# Designing a nanobody against ribosomal protein bL9

The target is large ribosomal subunit protein bL9, or possibly one domain of it: MEVILKEDIETLGHRGDIVKVADGYGRNYLLPKKLAMEATAANKAVIEQMKASAVRRSAKEKAEAEQLVAQLDAVALVFERKVGDHDHLFGSVTSSDIAQQLEQQGFHIDRRKVQLEEPLKQTGEFLIPVKLHREVTAHVKVTVKGEETAA

The starting nanobody, numbered sequentially rather than by an antibody scheme: QVQLVESGGGLVQAGGSLRLSCAASGRTSDIVATGWFRQAPGKEREIVGAIMSPGDFTYYADSVRGRVTISRDYAQNTVYLQMNSLKPEDTAVYYCAAATPREPIKIDEPSSYAYWGQGTQVTVSS

Co-folded model of the target and the binder:
């Protein structure tokens, strides 16, 4: 029998997918547990309308993120930290530090979108990934330098 | 997959100029930085300079600052290294390298670059 999934099911597919299943599996498990619905013509038409709307929304979100990438490539963040031996910092630069400085420049970026698993612990120039959308990632230029008089 | 091919190396007299080319092919839209590195005999591979995408920000090592320029031709997927006022100490194999978006990139660190060309020899005679 054909069913439309109401939830993501790892063995079958994603929410909204039309899948063929064994009749007993559909009738005795998927439908009674409301994990799927019958793939009637009416239900298929509703799902196609929902899919079309979701595609438009995702494309709009992607386009907005792509415009933000252009703005972020003009941004250069500078952090000064105390340094020890071999350009290692006594402290660090974290994703929260980067997000905070982006906010000060008018960019409202969740710190979890800043792809920095380990804090920066060295001086240098870095490109830090910022995930703006599932398909769109910007790279922010980050300069970390010592607090000493470097000029 | 990204493939990088350097060209333009050769023999030049001190004070001369060379332009190296790095032609990229494959999934070039994944490249976020292209770096030029060099390795003299018995020495470690060191940064010469880099150019980032997008925005075309450039970085130059202090040892070559003022003598080199990195530029890009987007239509040909090619990055150029123009070297002027060449000195015998510039003699090395020059490598083009490309970084992709998966991890933070330290611009002067070779391990930040996922793809490498085979290198082109530059020899500066005194």
């Amino acid at each position: 029998m054909e069913v439309i999934l109401k939830e993501d099911i790892e063995t079958l597919g994603h929410r909204g997918d039309i899948v063929k299943v064994a009749d007993g599996y559909g009738r005795n498990y998927l439908l009674p547990k409301k994990l799927a619905m019958e793939a009637t013509a009416a239900n298929k038409a509703v799902i196609e309308q929902m899919k079309a709307s979701a595609v438009r929304r995702s494309a709009k979100e992607k386009a907005e993120a792509e415009q933000l990438v252009a703005q972020l490539d003009a941004v250069a963040l500078v952090f000064e930290r105390k340094v020890g031996d071999h350009d290692h910092l006594f402290g660090s630069v974290t994703s929260s530090d980067i997000a905070q400085q982006l906010e000060q420049q008018g960019f409202h970026i969740d710190r979890r979108k800043v792809q920095l698993e380990e804090p920066l612990k060295q001086t240098g120039e870095f490109l830090i990934p910022v995930k703006l959308h599932r398909e769109v990632t910007a790279h922010v230029k980050v300069t970390v330098k010592g607090e000493e008089t470097a000029a | 997959q990204v493939q990088l091919v350097e060209s333009g190396g050769g023999l030049v007299q001190a004070g001369g100029s060379l332009r190296l080319s790095c032609a990229a092919s494959g999934r070039t839209s994944d490249i976020v930085a292209t770096g030029w590195f060099r390795q003299a005999p018995g020495k470690e591979r060191e940064i010469v300079g880099a150019i980032m995408s997008p925005g075309d920000f450039t970085y130059y090592a202090d040892s070559v600052r003022g003598r080199v320029t990195i530029s890009r031709d987007y239509a040909q997927n090619t990055v150029y290294l123009q070297m002027n006022s060449l000195k015998p100490e510039d003699t090395a194999v020059y490598y083009c390298a490309a970084a992709t978006p998966r991890e933070p990139i330290k611009i002067d660190e070779p391990s930040s670059y996922a793809y490498w060309g085979q290198g082109t020899q530059v020899t500066v005679s005194s």

All structures here are computed, and every effect on binding is a judgment drawn from the predicted interface, not a measurement.

## 1. Y59F/P104M

The binder's Y59, in CDR2, rests against target E125, while its P104, in CDR3, sits on target L116 and I128. What does Y59F/P104M do by removing a hydroxyl from one and lengthening the other?

The pair is predicted to be tolerated, with no real gain, so the starting design remains the incumbent. F59 still meets E125, and M104 extends to target L120 and F126. Flexible methionine seems to fit this hydrophobic patch, though the wider contact brings no evident benefit.

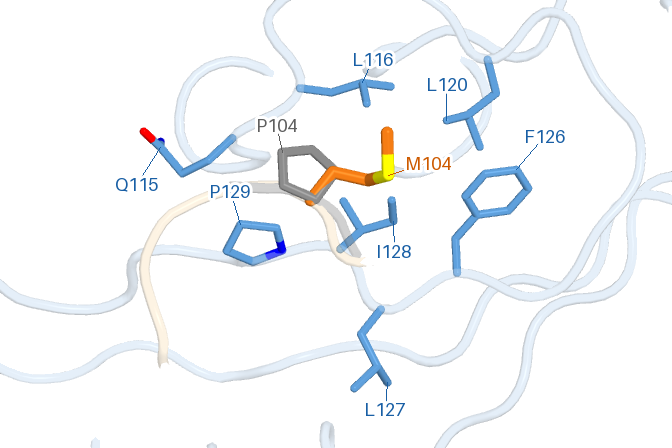
P104M near target L116, L120, F126 and I128, with the old side chain gray, the new one orange and target residues blue. Dashes in these pictures mark polar contacts in a single prediction; a bond that most other predictions lack is treated as absent in the text.

## 2. E103V/P104M/K106S

In CDR3, binder E103 grazes target P129, P104 occupies the hydrophobic patch, and K106 lies against target Q122 and F126. How does the loop respond to E103V/P104M/K106S?

Computed binding goes down sharply, and the variant has no reliable modelled position on the target. Since methionine was tolerated before, suspicion falls on the other mutations. Serine may be too short to replace the lysine's contact with F126.

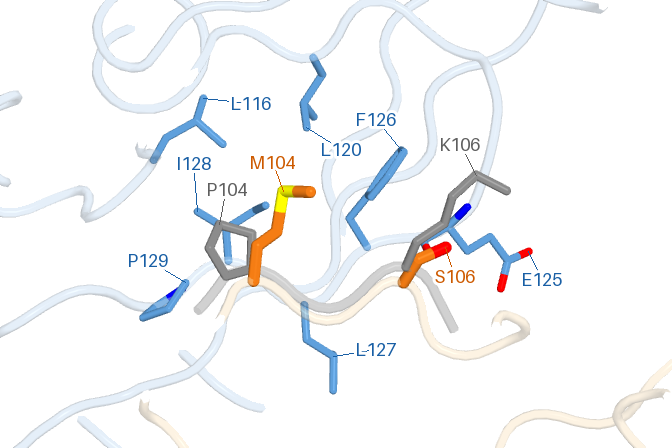
P104M and K106S beside target L116, L120, F126 and I128.

## 3. P54D/F57V/K106R

Binder P54 and F57, both in CDR2, touch target D73 and K141 respectively, and K106 touches target Q122 and F126. Where does P54D/F57V/K106R leave the design?

It ranks lower than the incumbent. Its placement is too uncertain to read contacts from, but an aspartate beside target D73 would bring like charges together, which is one plausible cost.

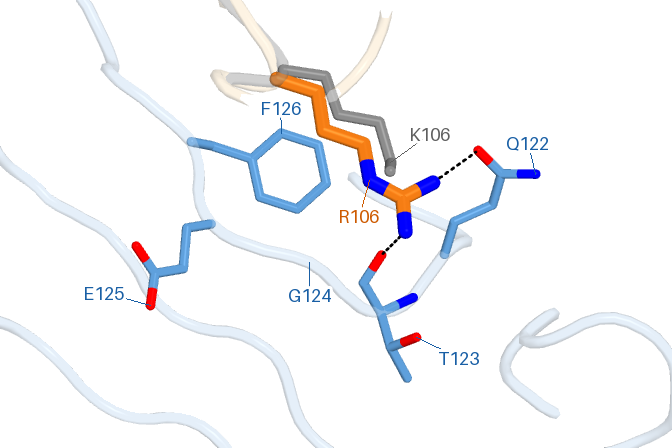
K106R alongside target Q122, T123, E125 and F126.

## 4. F57E/P104I

F57E/P104I puts an acid where the binder's ring meets target K141, and a branched hydrophobe where its proline meets target L116 and I128. Do these chemistries suit their neighbors?

The variant is predicted to bind worse, and no dependable complex emerges. Both matches look reasonable on paper, but losing the aromatic surface or proline's constraint on the loop may outweigh them.

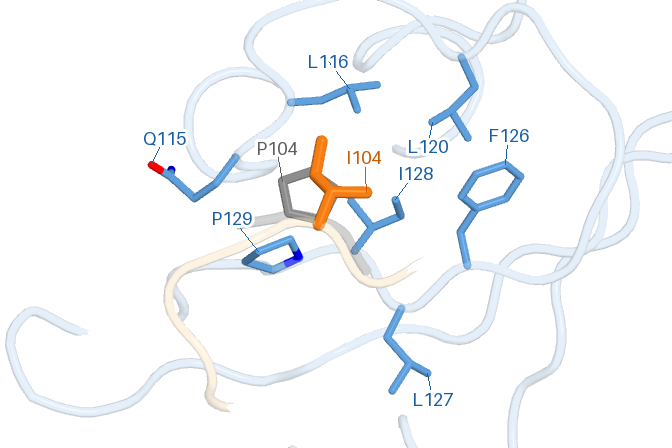
P104I among target L116, L120, F126 and I128.

## 5. M52F/P104F

Binder M52, in CDR2, leans on target L127, and P104 on target L116 and I128. What happens when M52F/P104F presents aromatic rings to both hydrophobic sites?

The change is predicted to be highly damaging. The binder's position becomes uncertain, perhaps because a bulky, rigid ring cannot be accommodated at one or both sites.

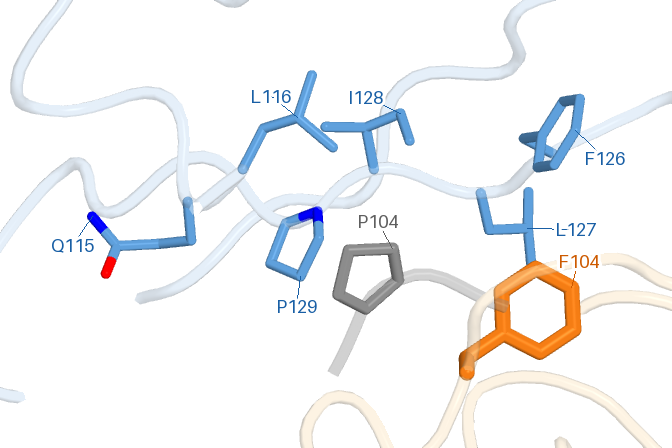
P104F near target L116, F126 and I128, with the variant superimposed on the earlier design's pose.

## 6. P54S/I107L

Binder P54 touches target D73. In CDR3, I107 lies against target E125 and shares a backbone hydrogen bond with it. How much difference does P54S/I107L make?

Computed binding goes up substantially, and this variant becomes the incumbent. S54 hydrogen bonds to D73, which proline cannot do. L107 keeps the backbone bond and also reaches target L127. Binder M52 now touches D73, and F57 gains target A74 and V75. A polar partner for the acid and a better-fitting hydrophobe could both contribute.

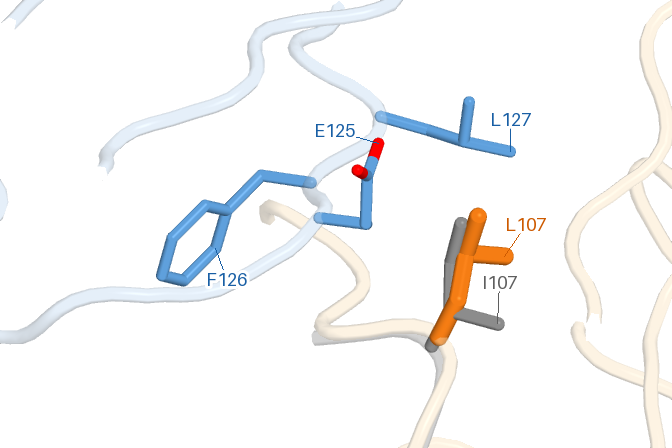
I107L next to target E125, F126 and L127.

## 7. A33N/F57L/K106A

Binder A33, in CDR1, only brushes target L127. F57 covers target A74, V75, A76 and K141, and K106 meets target Q122 and F126. What follows from A33N/F57L/K106A?

This variant ranks far lower and cannot be placed with confidence. Shrinking two contacting side chains probably removes useful packing, and asparagine may be a poor neighbor for L127.

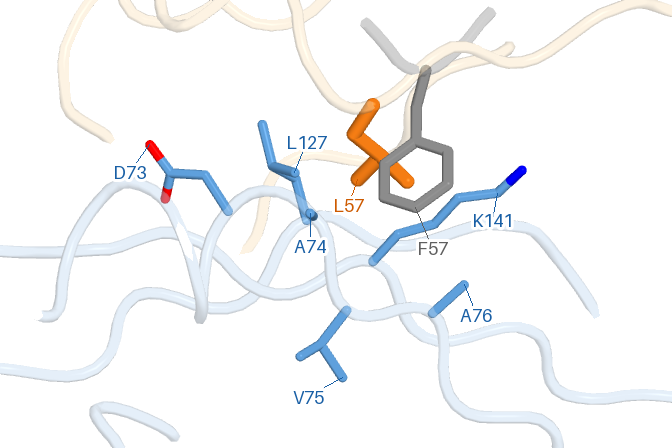
F57L beside target A74, V75, A76 and K141.

## 8. S54R/Y59R/R102N

Binder S54 hydrogen bonds to target D73, Y59 rests on target E125, and R102, in CDR3, skims target P129. How does S54R/Y59R/R102N fare as it redistributes positive charge?

It is predicted to be advantageous and takes over as the incumbent. R54 forms a salt bridge with D73 and a hydrogen bond to the backbone of target T137. R59 forms a salt bridge with E125, while N102 stays peripheral. Charge pairing likely explains the gain, which comes even though binder F57 loses target A74, V75 and A76.

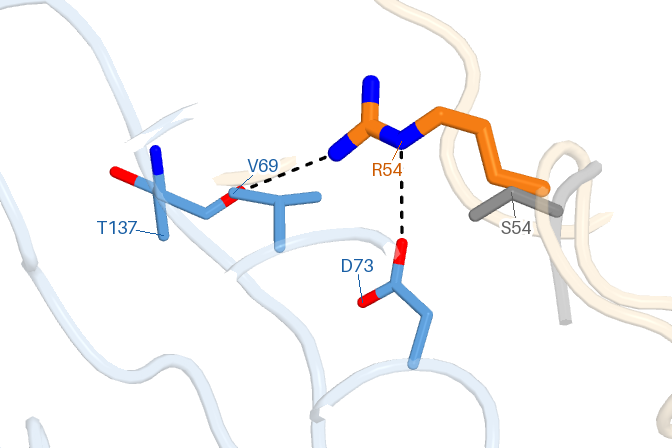
S54R with target V69, D73 and T137.

## 9. R59Y/P104R/K106R

Binder R59 pairs with target E125, P104 contacts target L116, I128 and P129, and K106 lies on target F126. What if R59Y/P104R/K106R takes an arginine from CDR2 and adds two to CDR3?

Predicted binding falls steeply. Y59 still touches E125 but has no salt bridge, and R104 brings charge among target L120, F126 and I128. These likely costs seem to outweigh the hydrogen bonds R106 makes to target Q122 and the backbone of T123.

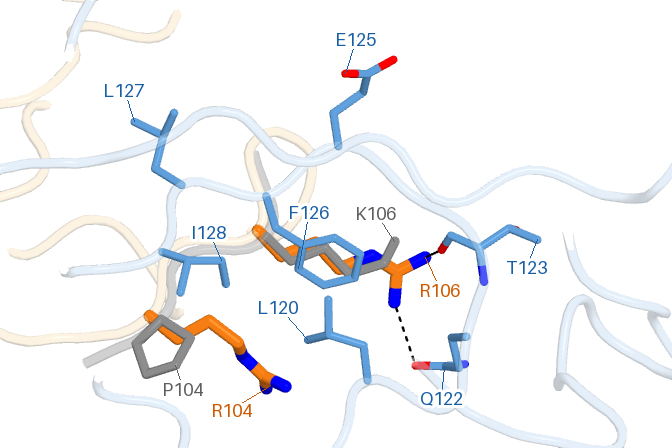
P104R and K106R near target L120, Q122, T123, F126 and I128.

## 10. V32N/F57D

Binder V32, in CDR1, sits against target H139, and F57 against target K141. How do the polar replacements of V32N/F57D compare?

They are predicted to bind worse. N32 does hydrogen bond to H139, and D57 forms a salt bridge with K141, so the new contacts do not explain the result. Such bonds may fail to repay the cost of shedding water and giving up nonpolar packing.

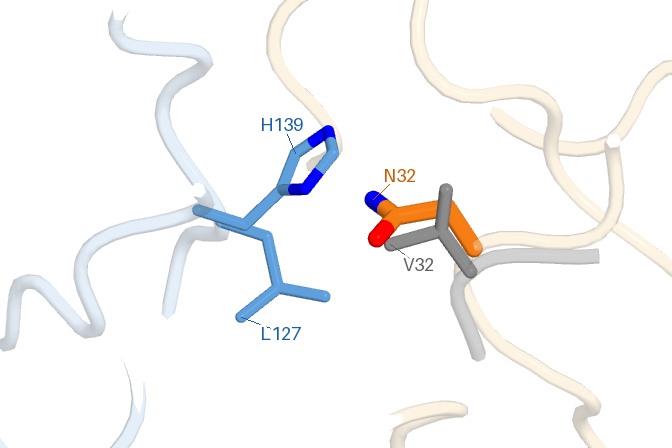
V32N beside target L127 and H139.

## 11. F57H/P104R

F57H/P104R alters the binder's ring at target K141 and its proline at target L116, I128 and P129. What comes of a polar ring combined with a long, charged side chain?

Computed binding drops a long way. H57 hydrogen bonds to the backbone of target A74 and touches A76 and K141. R104, however, retains only target F126, and binder R54 loses its bond to target T137. Arginine's poor match to the hydrophobic patch is the likelier cause.

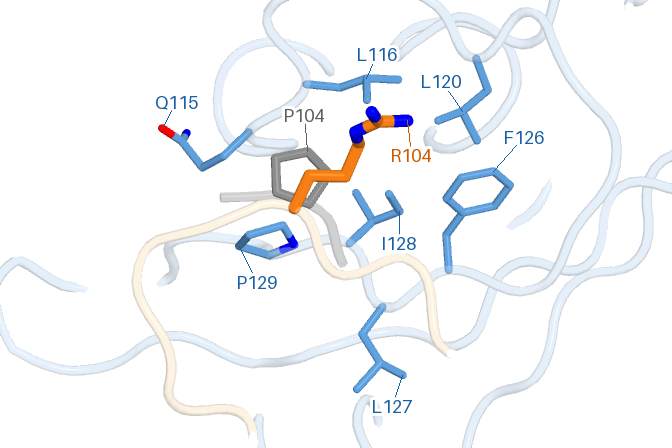
P104R amid target L116, F126, I128 and P129.

## 12. F57H/K106R

Binder F57 touches target K141, and K106 touches target F126. What does histidine do in F57H/K106R, where its partner mutation preserves a charge?

The variant ranks lower. H57 hydrogen bonds to the backbone of target D73, and R106 keeps F126 while bonding to target Q122 and the T123 backbone. Nothing in these contacts accounts for the decline, although each variant with R106 has now ranked below its incumbent.

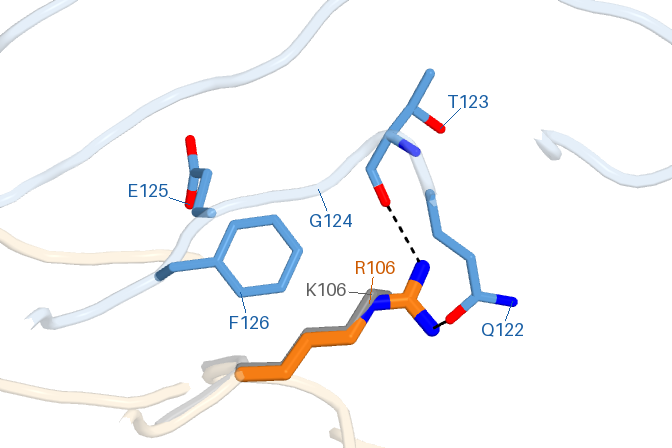
K106R facing target Q122, T123 and F126.

## 13. R54F/F57M

Binder R54 bonds to target D73 and T137, while F57 leans on target K141. Can the nonpolar side chains of R54F/F57M fill these roles?

The swap is predicted to be damaging. F54 touches D73 but makes neither the salt bridge nor the hydrogen bond, and M57 leaves K141 and merely grazes D73. CDR2 appears to lose both charge pairing and packing.

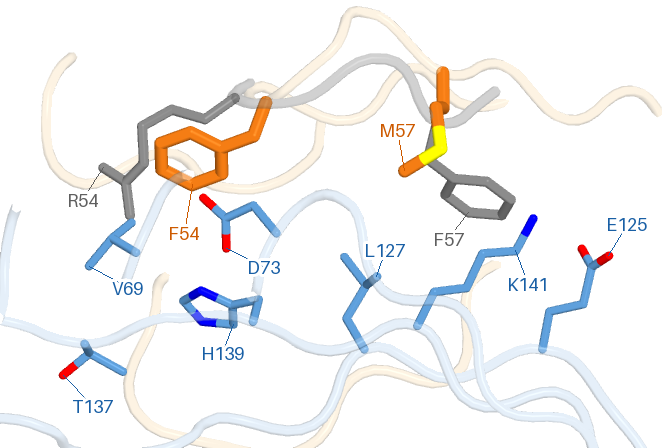
R54F and F57M near target D73, T137 and K141.

## 14. F57I/P104Q

Binder F57 meets target K141, and P104 nestles against target L116, I128 and P129. How does F57I/P104Q do, with an aliphatic group at the first site and a neutral amide at the second?

It is predicted to bind much worse. I57 keeps K141 and adds target A74, but Q104 makes only glancing contacts, and binder R54 loses its bond to target T137. The patch seems unsuited to a polar side chain even without a charge.

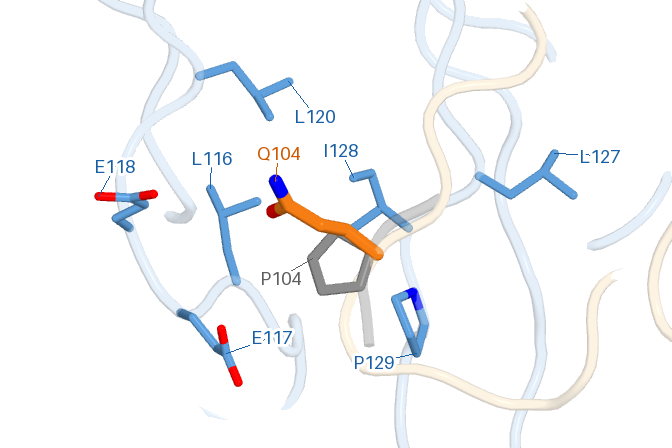
P104Q surrounded by target L116, E117, L120, I128 and P129.

## 15. F57L/P104G

F57L/P104G puts leucine in place of the binder's ring at target K141 and removes the proline side chain from target L116, I128 and P129. What is the effect of a freer, leaner loop?

Computed binding goes down markedly. L57 touches target A74 and K141, but G104 scarcely reaches the patch. Binder E103 also ends up near target E117, a like charge. Proline probably supplies both packing and loop shape, and glycine offers neither.

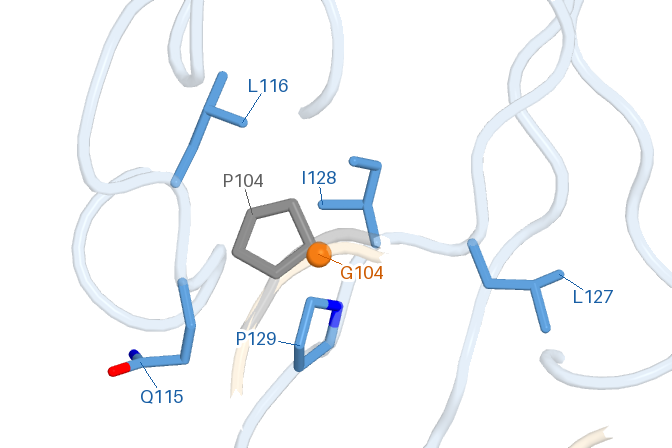
P104G opposite target L116, L127, I128 and P129.

## 16. R54E/K106I

Binder R54 bonds to target D73 and T137, and K106 rests on target F126. What results when R54E/K106I reverses one charge and removes the other?

The variant ranks far lower, with no trustworthy binding arrangement. Glutamate would be expected to repel D73, echoing the earlier aspartate at this position, though the loss of lysine may contribute too.

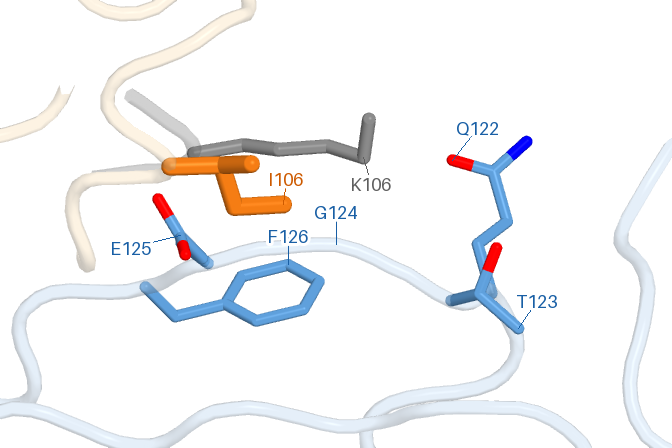
K106I near target Q122, E125 and F126, with the variant overlaid on the earlier design's pose.

## 17. F57I/I105V/L107A

Binder I105 and L107 hydrogen bond, backbone to backbone, with target L127 and E125 respectively, and both side chains touch L127. F57 contacts target K141. How does trimming all three with F57I/I105V/L107A play out?

Predicted binding goes down. Both backbone bonds survive, I57 keeps K141 and V105 keeps L127, but A107 no longer reaches L127. This suggests that side-chain coverage matters in addition to backbone pairing.

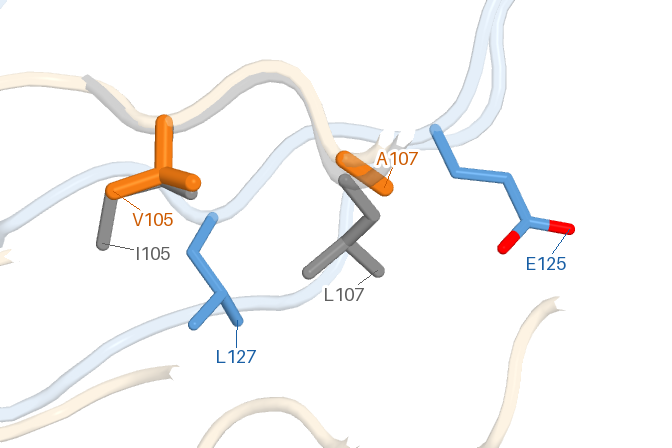
I105V and L107A against target E125 and L127.

## 18. M52S/F57H

Binder M52 touches target D73, L127 and H139, and F57 touches target K141. What does M52S/F57H achieve by making CDR2 smaller and more polar?

The variant is predicted to bind better and becomes the incumbent. S52 barely reaches L127, but H57 hydrogen bonds to the backbones of target D73 and V75 and lies against A74, A76 and K141. Binder R54 gives up target T137 and gains A70, while binder D56 meets D73. Histidine appeared earlier in lower-ranking variants, so its value may depend on its partners. Removing methionine's bulk perhaps lets the loop settle closer.

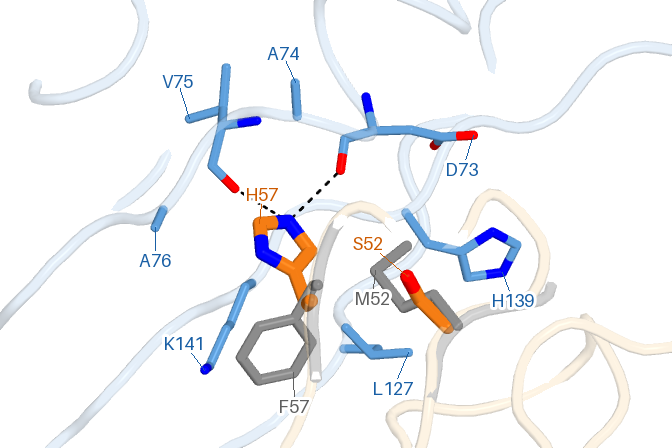
M52S and F57H with target D73, A74, V75, A76, L127 and K141.

## The resulting design

The best design overall carries M52S/P54R/F57H/Y59R/R102N/I107L. It is predicted to bind far better than the starting nanobody, with a confidently modelled interface.

Its sequence: QVQLVESGGGLVQAGGSLRLSCAASGRTSDIVATGWFRQAPGKEREIVGAISSRGDHTRYADSVRGRVTISRDYAQNTVYLQMNSLKPEDTAVYYCAAATPNEPIKLDEPSSYAYWGQGTQVTVSS

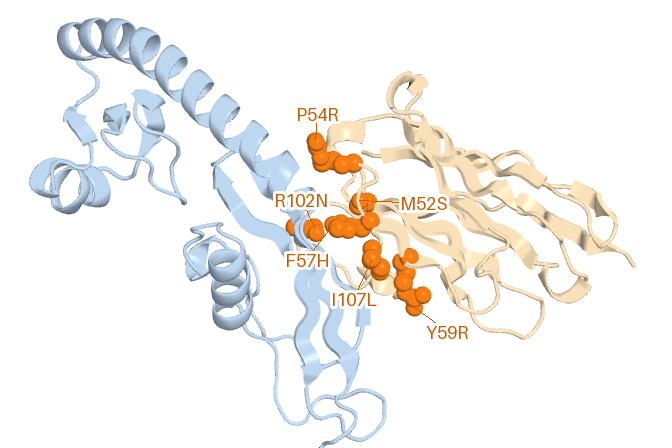
The whole final complex, with the target pale blue, the binder pale orange and side chains that differ from the start as orange spheres.

## What this target wants from a binder

The predictions favor a CDR3 that pairs its backbone with the target strand at E125 and L127, with hydrophobic side chains at binder 105 and 107, here isoleucine and leucine, covering L127. Binder 104 suits proline against target L116, I128 and P129, with methionine the only replacement seen in a tolerated variant. Lysine is favored at binder 106, along target F126 and Q122.

In CDR2, the predictions favor arginines at binder 54 and 59, opposite target D73 and E125. They also favor histidine at 57 together with serine at 52, an arrangement that reaches the target backbone at D73 and V75. In CDR1, binder V32 supplies a nonpolar contact with target H139.

On the binder, the predictions argue against acids at 54 or 57, against charged, polar or very small residues at 104, and against shortening 106 or 107. Because mutations always came in groups, these preferences are inferences, and several variants gained hydrogen bonds or salt bridges yet still ranked lower.